Nanobody mutations at the surface of phytanoyl-CoA dioxygenase PhyH

The target is PhyH, a phytanoyl-CoA dioxygenase from Actinomycetes. The site is a patch of loops, strands and helix where tryptophans, prolines and aliphatic side chains lie among histidines and charged residues.

Target sequence: MDIEGFVRDGHVVIRRAFDADVAAACRAVIWTALRSHGIDRADRGTWRIPKVEVECPPGGPFAAAAGGAALLDAVDALIGAGRWRAPIPAHGGMPVKFPSEDWPGGTGWHIEGNWWGGEDYWTDVRSTGRGLTAFFLFSDIGPDDAPTRLVSGSHLFVPPLLAAAGPAGMSGTAVAERLRPSVLHRPVTHATGRAGDVYLLHPFMVHTATWPHSGTTPRMMSQPGIAVPDGFDLDGTDPSPVARAIVQGLTLAPER

Starting binder, a nanobody of 126 residues: QVQLVESGGGLVQAGGSLRLSCAASGRTDSLDNIGWFRQAQGKEREFVATIIFFSRRGYYTNSVKGRFTISRDDATNTVYLQMNSLKPEDTAIYYCAAQGLLNTGPFFDEEAYDYWGQGTQVTVSS

Backbone model:
Amino acid sequence: MDIEGFVRDGHVVIRRAFDADVAAACRAVIWTALRSHGIDRADRGTWRIPKVEVECPPGGPFAAAAGGAALLDAVDALIGAGRWRAPIPAHGGMPVKFPSEDWPGGTGWHIEGNWWGGEDYWTDVRSTGRGLTAFFLFSDIGPDDAPTRLVSGSHLFVPPLLAAAGPAGMSGTAVAERLRPSVLHRPVTHATGRAGDVYLLHPFMVHTATWPHSGTTPRMMSQPGIAVPDGFDLDGTDPSPVARAIVQGLTLAPER
Amino acid sequence: QVQLVESGGGLVQAGGSLRLSCAASGRTDSLDNIGWFRQAQGKEREFVATIIFFSRRGYYTNSVKGRFTISRDDATNTVYLQMNSLKPEDTAIYYCAAQGLLNTGPFFDEEAYDYWGQGTQVTVSS
């Protein structure tokens, strides 16, 4: 795993973090959950909604997906062993995207908020509550399958905004709105891969959905946060790659 | 910044073909797609076609599907619009336009496009 690439780019991928059979079992549970939305795997005529937020039960194949040694070792390396709260909730945060050219409404570049602030989810410069965001790929996701876009290196531009907001923090949507488009000229990475891959994102990774989904099968992935209840220390003594990247954003001017 | 230079417009008889070119220069690695809009005299500018760079897939307004093909030459950063079976209704000024990766609006909306060419006239005679 490329630790210095994570600090630089704000993301890393763990290939085959869980087995194809585990991914298939996860997809079966997701298809069962989709039936409550009137969606039948065998009848493409029922695939009428471009994006469906799905609730899946914890445990079972999702616990298996989140329990692989390669994934847990990577999370320990990025956050620090004993500093994050197990288990990783691979069942949560699951927008399923169906093939469709219908415009689903506005989406924009954002970072994840960590707690409910009354009208939006908020975060702070310590990333209180979140150590990483994990993208669990339960289906193969190619260029046509509406992959999520990641602005590589964008996590380094976020800390000064959050520091200026003070201890109360700032809404994740407001962070993205405050970032100037002209300073976000970093390369974009598309979160593509095979079922069983996991992307680990810095908590300040700027990302957005893509449109349309011109593939043939639903895109099935989850986007849970990996909990770090107390956030990170930013005094320069925290060796974790997540904290190092925050401190780098605060002390270096990565513009131009 | 990105600059877009169109070429290939002209006069053609109905049923004929034209190929428009859009040469892109500058920060083209910051682009999501390059496409074409057109404006007939007295009408609003409308979406014609675009090609998404990452997926390499083309998208078209309904009135041109099956007749127009959009393509990209990565080596030259040039996008082509092959227009076959042209009709008098295709007469318009054709504009090349580029949508930046940071502008997340839908590709059929001209407000989603950050960079524009100066336009090239296409006239289809009956």
């Amino acid at each position: 795993m490329d630790i210095e690439g994570f600090v630089r780019d704000g993301h890393v991928v763990i290939r085959r973090a869980f087995d194809a059979d585990v991914a298939a079992a996860c997809r079966a549970v997701i298809w069962t959950a989709l039936r409550s939305h009137g969606i039948d795997r065998a009848d493409r005529g029922t695939w009428r909604i471009p994006k469906v937020e799905v609730e899946c039960p914890p445990g079972g194949p999702f616990a298996a997906a989140a329990g692989g040694a390669a994934l847990l070792d990577a999370v320990d390396a990025l956050i620090g062993a004993g500093r994050w709260r197990a288990p990783i909730p691979a069942h949560g945060g699951m927008p399923v995207k169906f093939p469709s050219e219908d415009w689903p409404g506005g989406t924009g570049w954002h970072i994840e908020g960590n707690w409910w602030g009354g009208e939006d989810y908020w975060t702070d410069v310590r990333s209180t509550g979140r150590g990483l965001t994990a993208f669990f790929l339960f289906s193969d996701i190619g260029p046509d399958d509406a992959p999520t876009r990641l602005v590589s290196g964008s996590h380094l531009f976020v800390p000064p905004l959050l520091a200026a907001a003070g201890p109360a923090g700032m809404s994740g949507t407001a962070v993205a709105e405050r970032l100037r488009p002209s300073v976000l000229h970093r390369p974009v990475t598309h979160a593509t891969g095979r079922a069983g891959d996991v992307y680990l994102l810095h908590p300040f990774m700027v990302h957005t959905a893509t449109w349309p989904h011109s593939g043939t099968t639903p895109r099935m992935m989850s986007q849970p946060g990996i909990a770090v209840p107390d956030g990170f220390d930013l005094d320069g003594t925290d060796p974790s790659p997540v904290a190092r990247a925050i401190v780098q954003g605060l002390t270096l001017a990565p513009e131009r | 910044q990105v600059q877009l230079v169109e070429s290939g417009g002209g006069l053609v008889q109905a049923g004929g073909s034209l190929r428009l070119s859009c040469a892109a220069s500058g920060r083209t690695d910051s682009l999501d797609n390059i496409g074409w809009f057109r404006q007939a005299q007295g009408k609003e500018r409308e979406f014609v076609a675009t090609i998404i760079f990452f997926s390499r897939r083309g998208y078209y307004t309904n009135s041109v599907k099956g007749r127009f093909t959009i393509s990209r030459d990565d080596a030259t950063n040039t996008v082509y619009l092959q227009m076959n079976s042209l009709k008098p209704e295709d007469t318009a000024i054709y504009y090349c336009a580029a949508q930046g990766l940071l502008n997340t609006g839908p590709f059929f909306d001209e407000e989603a496009y950050d960079y524009w060419g100066q336009g090239t006239q296409v006239t289809v005679s009956s």

Numbering runs sequentially along each chain and follows no antibody scheme. Every structure and outcome here comes from prediction, and nothing has been measured. Each candidate carries mutations that a script introduces into the incumbent, the best design so far.

In the starting model, the binder's CDR1 reaches target R149 and H185, while CDR2 lies over target P143, D144, P212 and their neighbours. CDR3 covers the target's W103, W109 and W211 and extends to its L184 and V188.

1. L102->I changes a CDR3 leucine that rests against target W109 and L184 and hydrogen-bonds to W109 through its backbone. Predicted affinity is essentially unchanged, so the starting design remains the incumbent. Isoleucine keeps those contacts, although binder T104 loses its hydrogen bond to the backbone of target T107. In this setting the two isomers appear interchangeable.

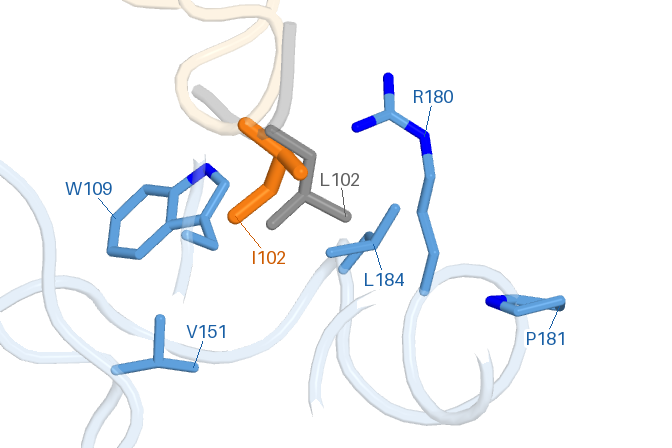
L102->I, with the old side chain in gray, the new one in orange, and target W109, V151, R180, P181 and L184 in blue. Only one of the repeated predictions is pictured each time, with dashes for its possible hydrogen bonds; only those that persist from model to model count as bonds in the text.

2. Y59->Q replaces a CDR2 tyrosine that lies against target E101 and P212 and hydrogen-bonds to S214. The candidate scores below the incumbent and is dropped. Glutamine preserves the hydrogen bond but gives up the packing. Other contacts shift, including a new salt bridge from binder K65 to target E101, without making up the difference. The ring is probably the useful part of the tyrosine.

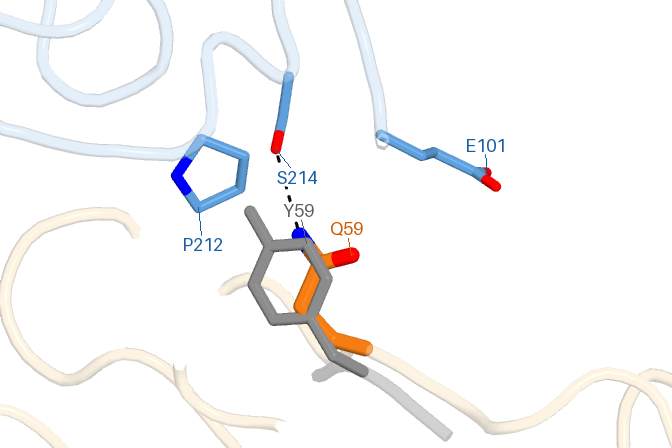
Y59->Q beside target E101, P212 and S214.

3. Y59->F removes only the hydroxyl from that tyrosine, which contacts target E101, P212 and S214. Predicted affinity rises, and this becomes the incumbent. Phenylalanine still covers E101 and P212, without the hydrogen bond to S214. Together with the glutamine result, this suggests that the position rewards an aromatic face against proline, while the hydroxyl may cost more to desolvate than its bond returns.

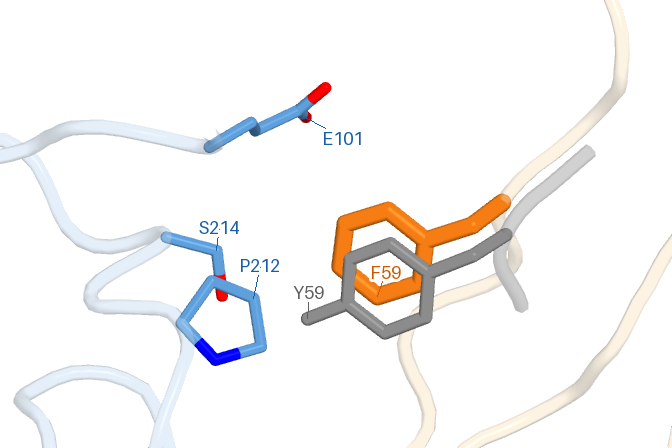
Y59->F with target E101, P212 and S214.

4. L102->I is now made alongside F59, in a model where the leucine touches target V183 and L184. The prediction is about level, and leucine stays. Isoleucine contacts target W109 and L184 and makes a backbone hydrogen bond to W109, while binder T104 also settles against that tryptophan. This rearrangement brings no evident net benefit.

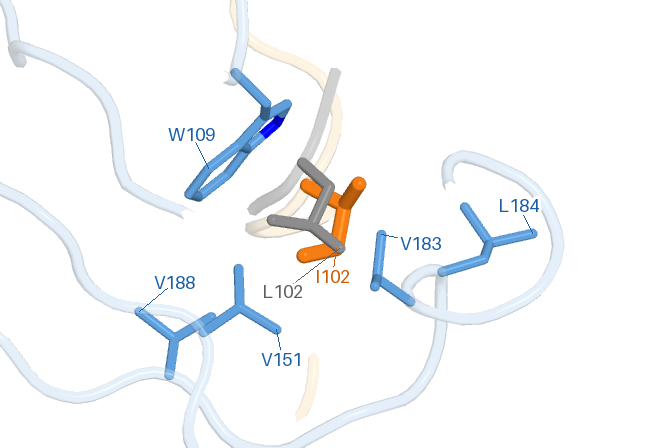
L102->I among target W109, V151, V183, L184 and V188.

5. P106->N alters the CDR3 proline seated against target W103 and W211. It comes out far behind in the prediction, and proline is retained. Asparagine reaches only W103, and the binder's F54, R57 and F59 each lose some packing. Proline probably offers the tryptophans a compact nonpolar ring while restraining the loop, and a flexible amide does neither.

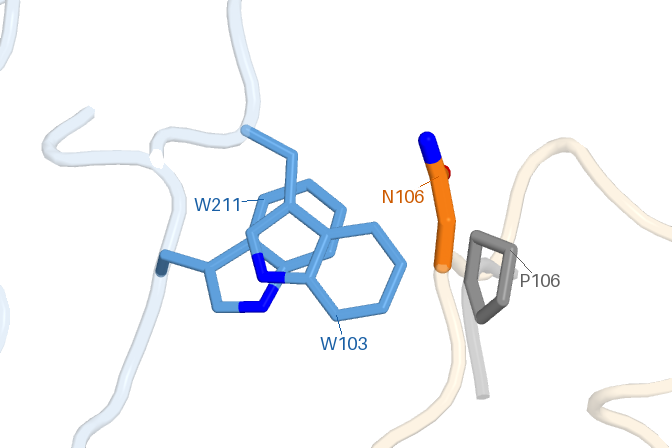
P106->N next to target W103 and W211.

6. F54->L/S55->Y/L101->W spans CDR2 and CDR3. In the incumbent, F54 lies against target P143, P147, H190 and T192, and S55 against target P143 and D144. Binder L101 touches target V188 and R149, with a backbone hydrogen bond to the latter. Predicted affinity falls steeply, and the set is discarded. The binder cannot be placed reliably, so there are no new contacts to read. Crowding by the larger rings is plausible, but no single mutation can be blamed.

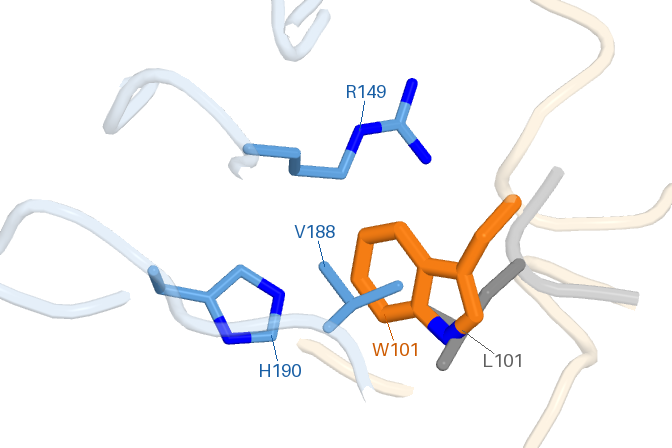
L101->W with target R149, V188 and H190.

7. S30->T/G100->S/L101->Q changes a CDR1 serine and a CDR3 glycine, neither in lasting contact with the target, plus the leucine beside target R149 and V188. The candidate scores above the incumbent, and all three mutations carry forward. T30 and S100 remain without stable partners, but Q101 hydrogen-bonds to the backbone of target R186 and, through its own backbone, to target W109. Binder T104 trades its bond to target T107 for packing against G108 and W109, and binder F54 leaves target P147. Glutamine satisfying an exposed backbone group is an attractive explanation, though its contribution is not isolated.

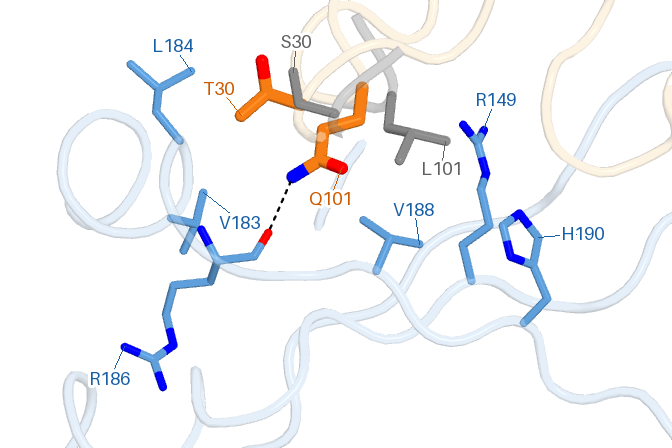
L101->Q and S30->T with target R149, V183, L184, R186, V188 and H190.

8. T104->P substitutes the CDR3 threonine now resting on target G108 and W109. Predicted affinity falls, so threonine stays. Proline touches the same residues, which leaves the loss unexplained by contacts. Its restricted backbone or missing hydrogen-bond donors may suit this part of the loop poorly.

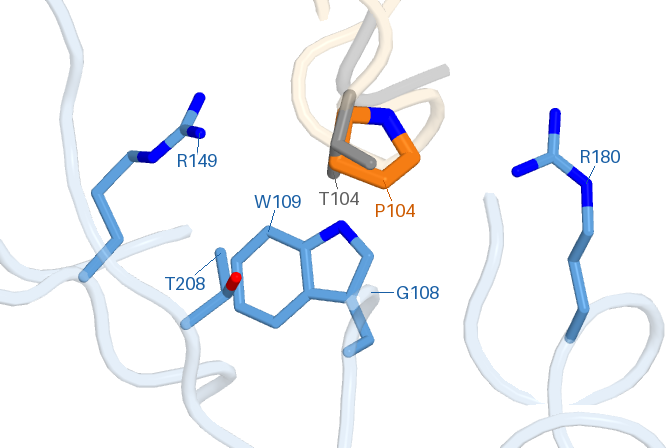
T104->P near target G108, W109, R149, R180 and T208.

9. R57->Q neutralizes a CDR2 arginine that forms a salt bridge with target D144 and both touches and hydrogen-bonds to S214. This candidate scores far below the incumbent and is set aside. Glutamine contacts D144 but cannot pair with its charge. In CDR3, Q101 loses its bonds to target W109 and R186, although binder L102 gains some packing. The arginine may therefore help position the binder as a whole.

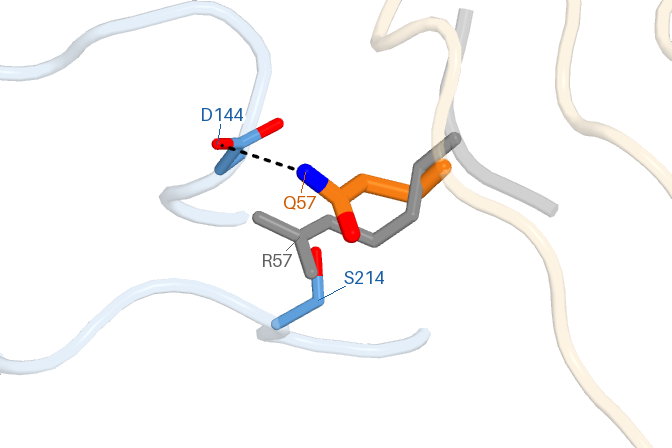
R57->Q beside target D144 and S214.

10. F54->Y adds a hydroxyl to the CDR2 ring lying across target P143, H190 and T192. Predicted affinity holds roughly steady, and the incumbent keeps phenylalanine. Tyrosine meets the same residues, so the ring seems to do the work while the hydroxyl is merely tolerated.

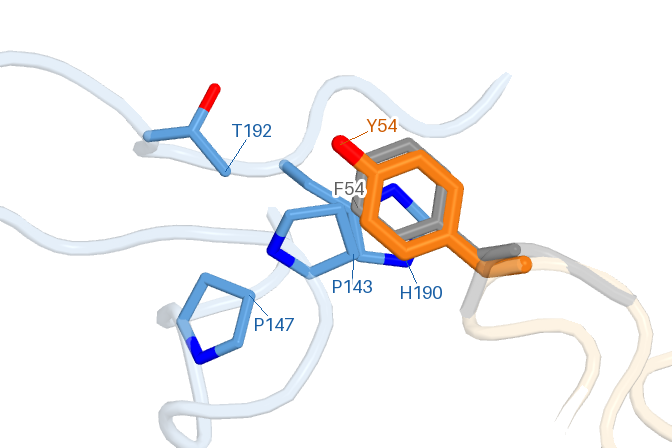
F54->Y with target P143, P147, H190 and T192.

11. R57->V puts a short, branched side chain in place of the arginine that engages target D144 and S214. The candidate comes out far behind in the prediction, and arginine remains. Valine only rests against S214. Binder Q101 again loses its bond to target R186, while binder R27 gains one to the backbone of target H185. Since neither a polar nor a nonpolar neutral residue substitutes, a long cationic side chain is probably what matters.

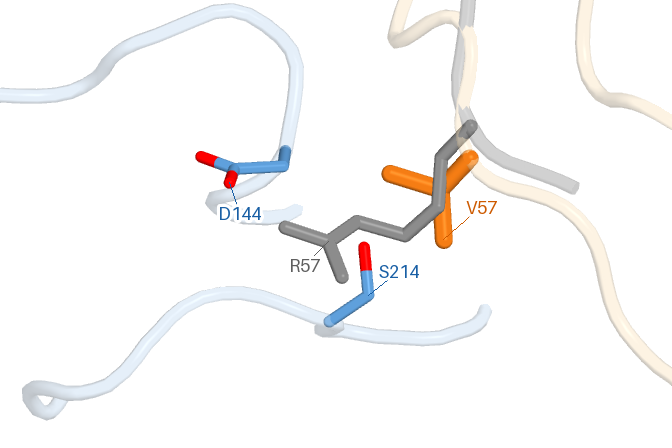
R57->V with target D144 and S214.

12. R27->F/F59->I/T104->D involves all three CDRs. Beforehand, R27 only grazes target H185, F59 covers target E101, P212 and S214, and T104 sits on target G108 and W109. Predicted affinity falls sharply, and none of the mutations is kept. No dependable binding geometry emerges. Losing the ring at 59 or burying a carboxylate at 104 could each be costly, but their effects cannot be separated here.

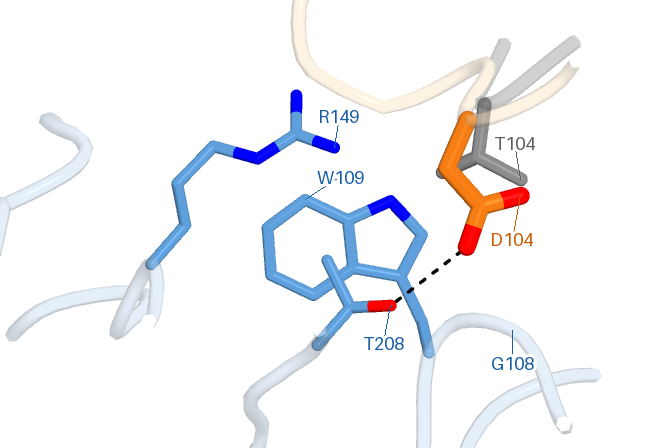
T104->D with target G108, W109, R149 and T208.

13. R27->K/S100->Y/F108->M changes the arginine brushing target H185, a serine with no stable target partner, and the CDR3 phenylalanine against target W103 and W211. The combination scores far below the incumbent and is dropped. Y100 reaches target L184 and H185, but neither K27 nor M108 holds a contact, and binder Q101 loses its bonds to target W109 and R186. Lost aromatic packing and displacement of the loop by tyrosine are both possible causes.

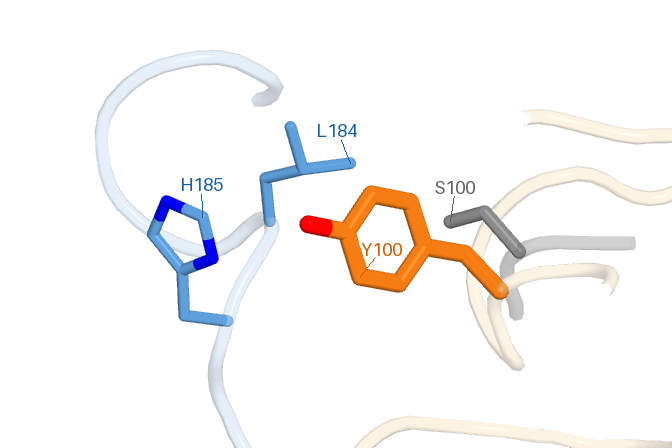
S100->Y beside target L184 and H185.

14. P106->L places a larger hydrophobic residue where proline meets target W103 and W211. Predicted affinity falls a long way, leaving the incumbent in place. The model no longer settles on a trustworthy arrangement. Read alongside asparagine, this suggests that hydrophobicity is insufficient and that proline's shape or backbone constraint is needed.

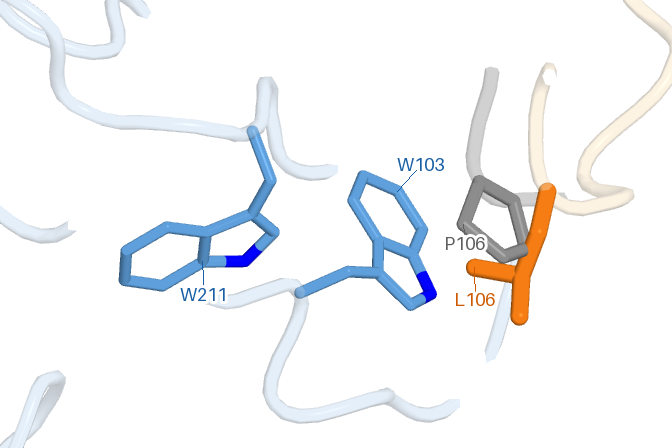
P106->L with target W103 and W211.

15. F54->Y/P106->L/F108->L alters the ring on target P143, H190 and T192, together with the proline and phenylalanine on target W103 and W211. It comes out far behind in the prediction and is discarded. The binder's placement is again uncertain. Since F54->Y alone is neutral and P106->L alone is very damaging, the proline mutation could account for the result, and we learn little about F108->L.

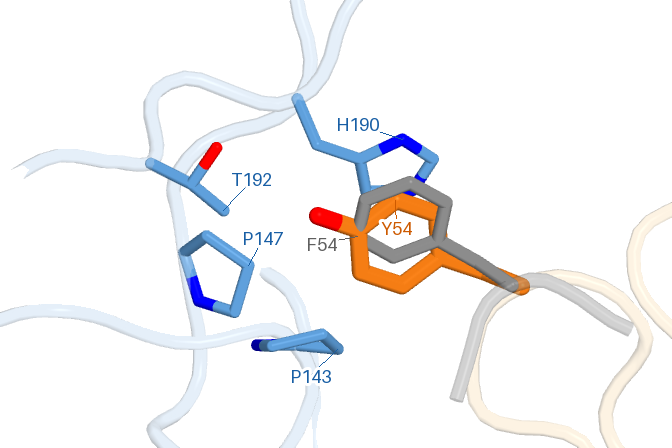
F54->Y near target P143, P147, H190 and T192.

16. L102->E introduces a charge at the CDR3 leucine, which in this incumbent touches target L184. The candidate scores far below the incumbent and goes no further. Its complex is too uncertain for contacts to be assigned. A likely difficulty is stripping water from a carboxylate on a largely nonpolar patch that accepts both leucine and isoleucine.

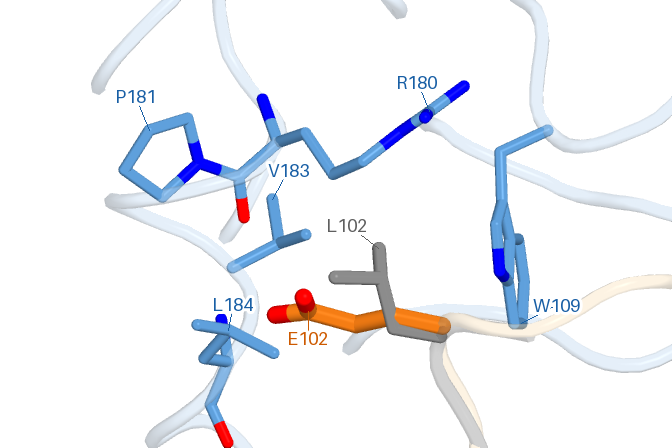
L102->E, overlaid on the earlier design's pose, with target W109, R180, P181, V183 and L184.

17. L102->I changes the same leucine on target L184, now in a binder carrying T30, S100 and Q101. Predicted affinity rises, and the candidate becomes the incumbent. Isoleucine fits against target P181, L184 and H185, and its backbone hydrogen-bonds to W109. Binder S100 gains a hydrogen bond to target H185, while binder R57 loses its bond to target S214. The W109 bond also appears in candidates 1 and 4, where this mutation is neutral. The benefit therefore probably depends on the mutations from candidate 7, which may let the beta-branched side chain settle against P181 and H185.

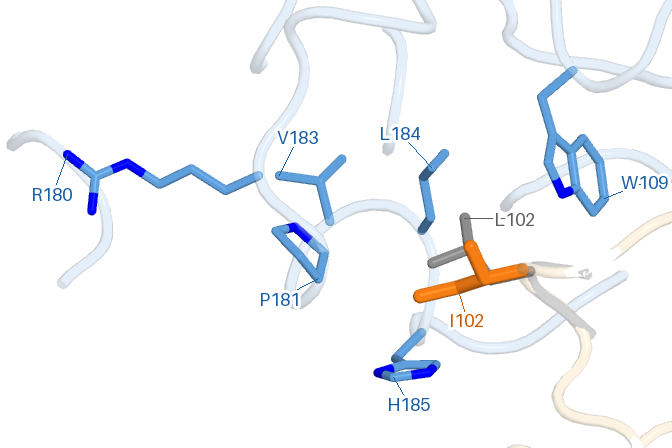
L102->I among target W109, R180, P181, V183, L184 and H185.

The best design overall is candidate 17, carrying S30->T/Y59->F/G100->S/L101->Q/L102->I. It scores far above the starting nanobody, and its interface is predicted with confidence.

Final sequence: QVQLVESGGGLVQAGGSLRLSCAASGRTDTLDNIGWFRQAQGKEREFVATIIFFSRRGFYTNSVKGRFTISRDDATNTVYLQMNSLKPEDTAIYYCAAQSQINTGPFFDEEAYDYWGQGTQVTVSS

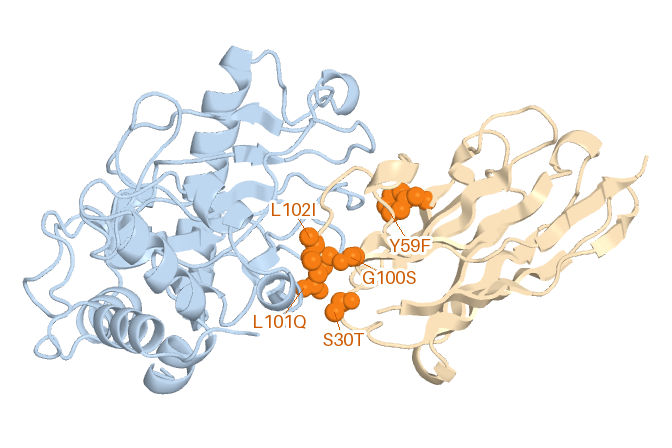
The whole final complex, with the target in pale blue, the binder in pale orange, and the side chains that differ from the start as orange spheres.

Against this target, the predictions favor a CDR2 with aromatic rings on either side of a positive charge. Binder position 54 takes phenylalanine or tyrosine against target P143, H190 and T192. Position 57 calls for arginine to pair with target D144, and position 59 does best with phenylalanine against target E101 and P212. In CDR1, D32 forms a salt bridge with target R149 in both the starting and final models, though no mutation tests it.

In CDR3, the predictions favor proline at 106 against target W103 and W211. Binder F107 and F108 extend that cluster of rings, although the former is never mutated and the latter never alone. Position 104 prefers threonine to proline, and position 102 suits an aliphatic residue, with isoleucine ahead once T30, S100 and Q101 are present. Those three are supported only as a set: in the final model they gather around target H185, with Q101 bonding to the backbone of target L184 and R186.

The predictions argue against neutralizing binder R57, replacing P106, removing the ring at 59 or putting an acid at 102. What they favor is keeping the charge pairs and ring contacts intact while refining the fit along the target's P181 to R186 stretch.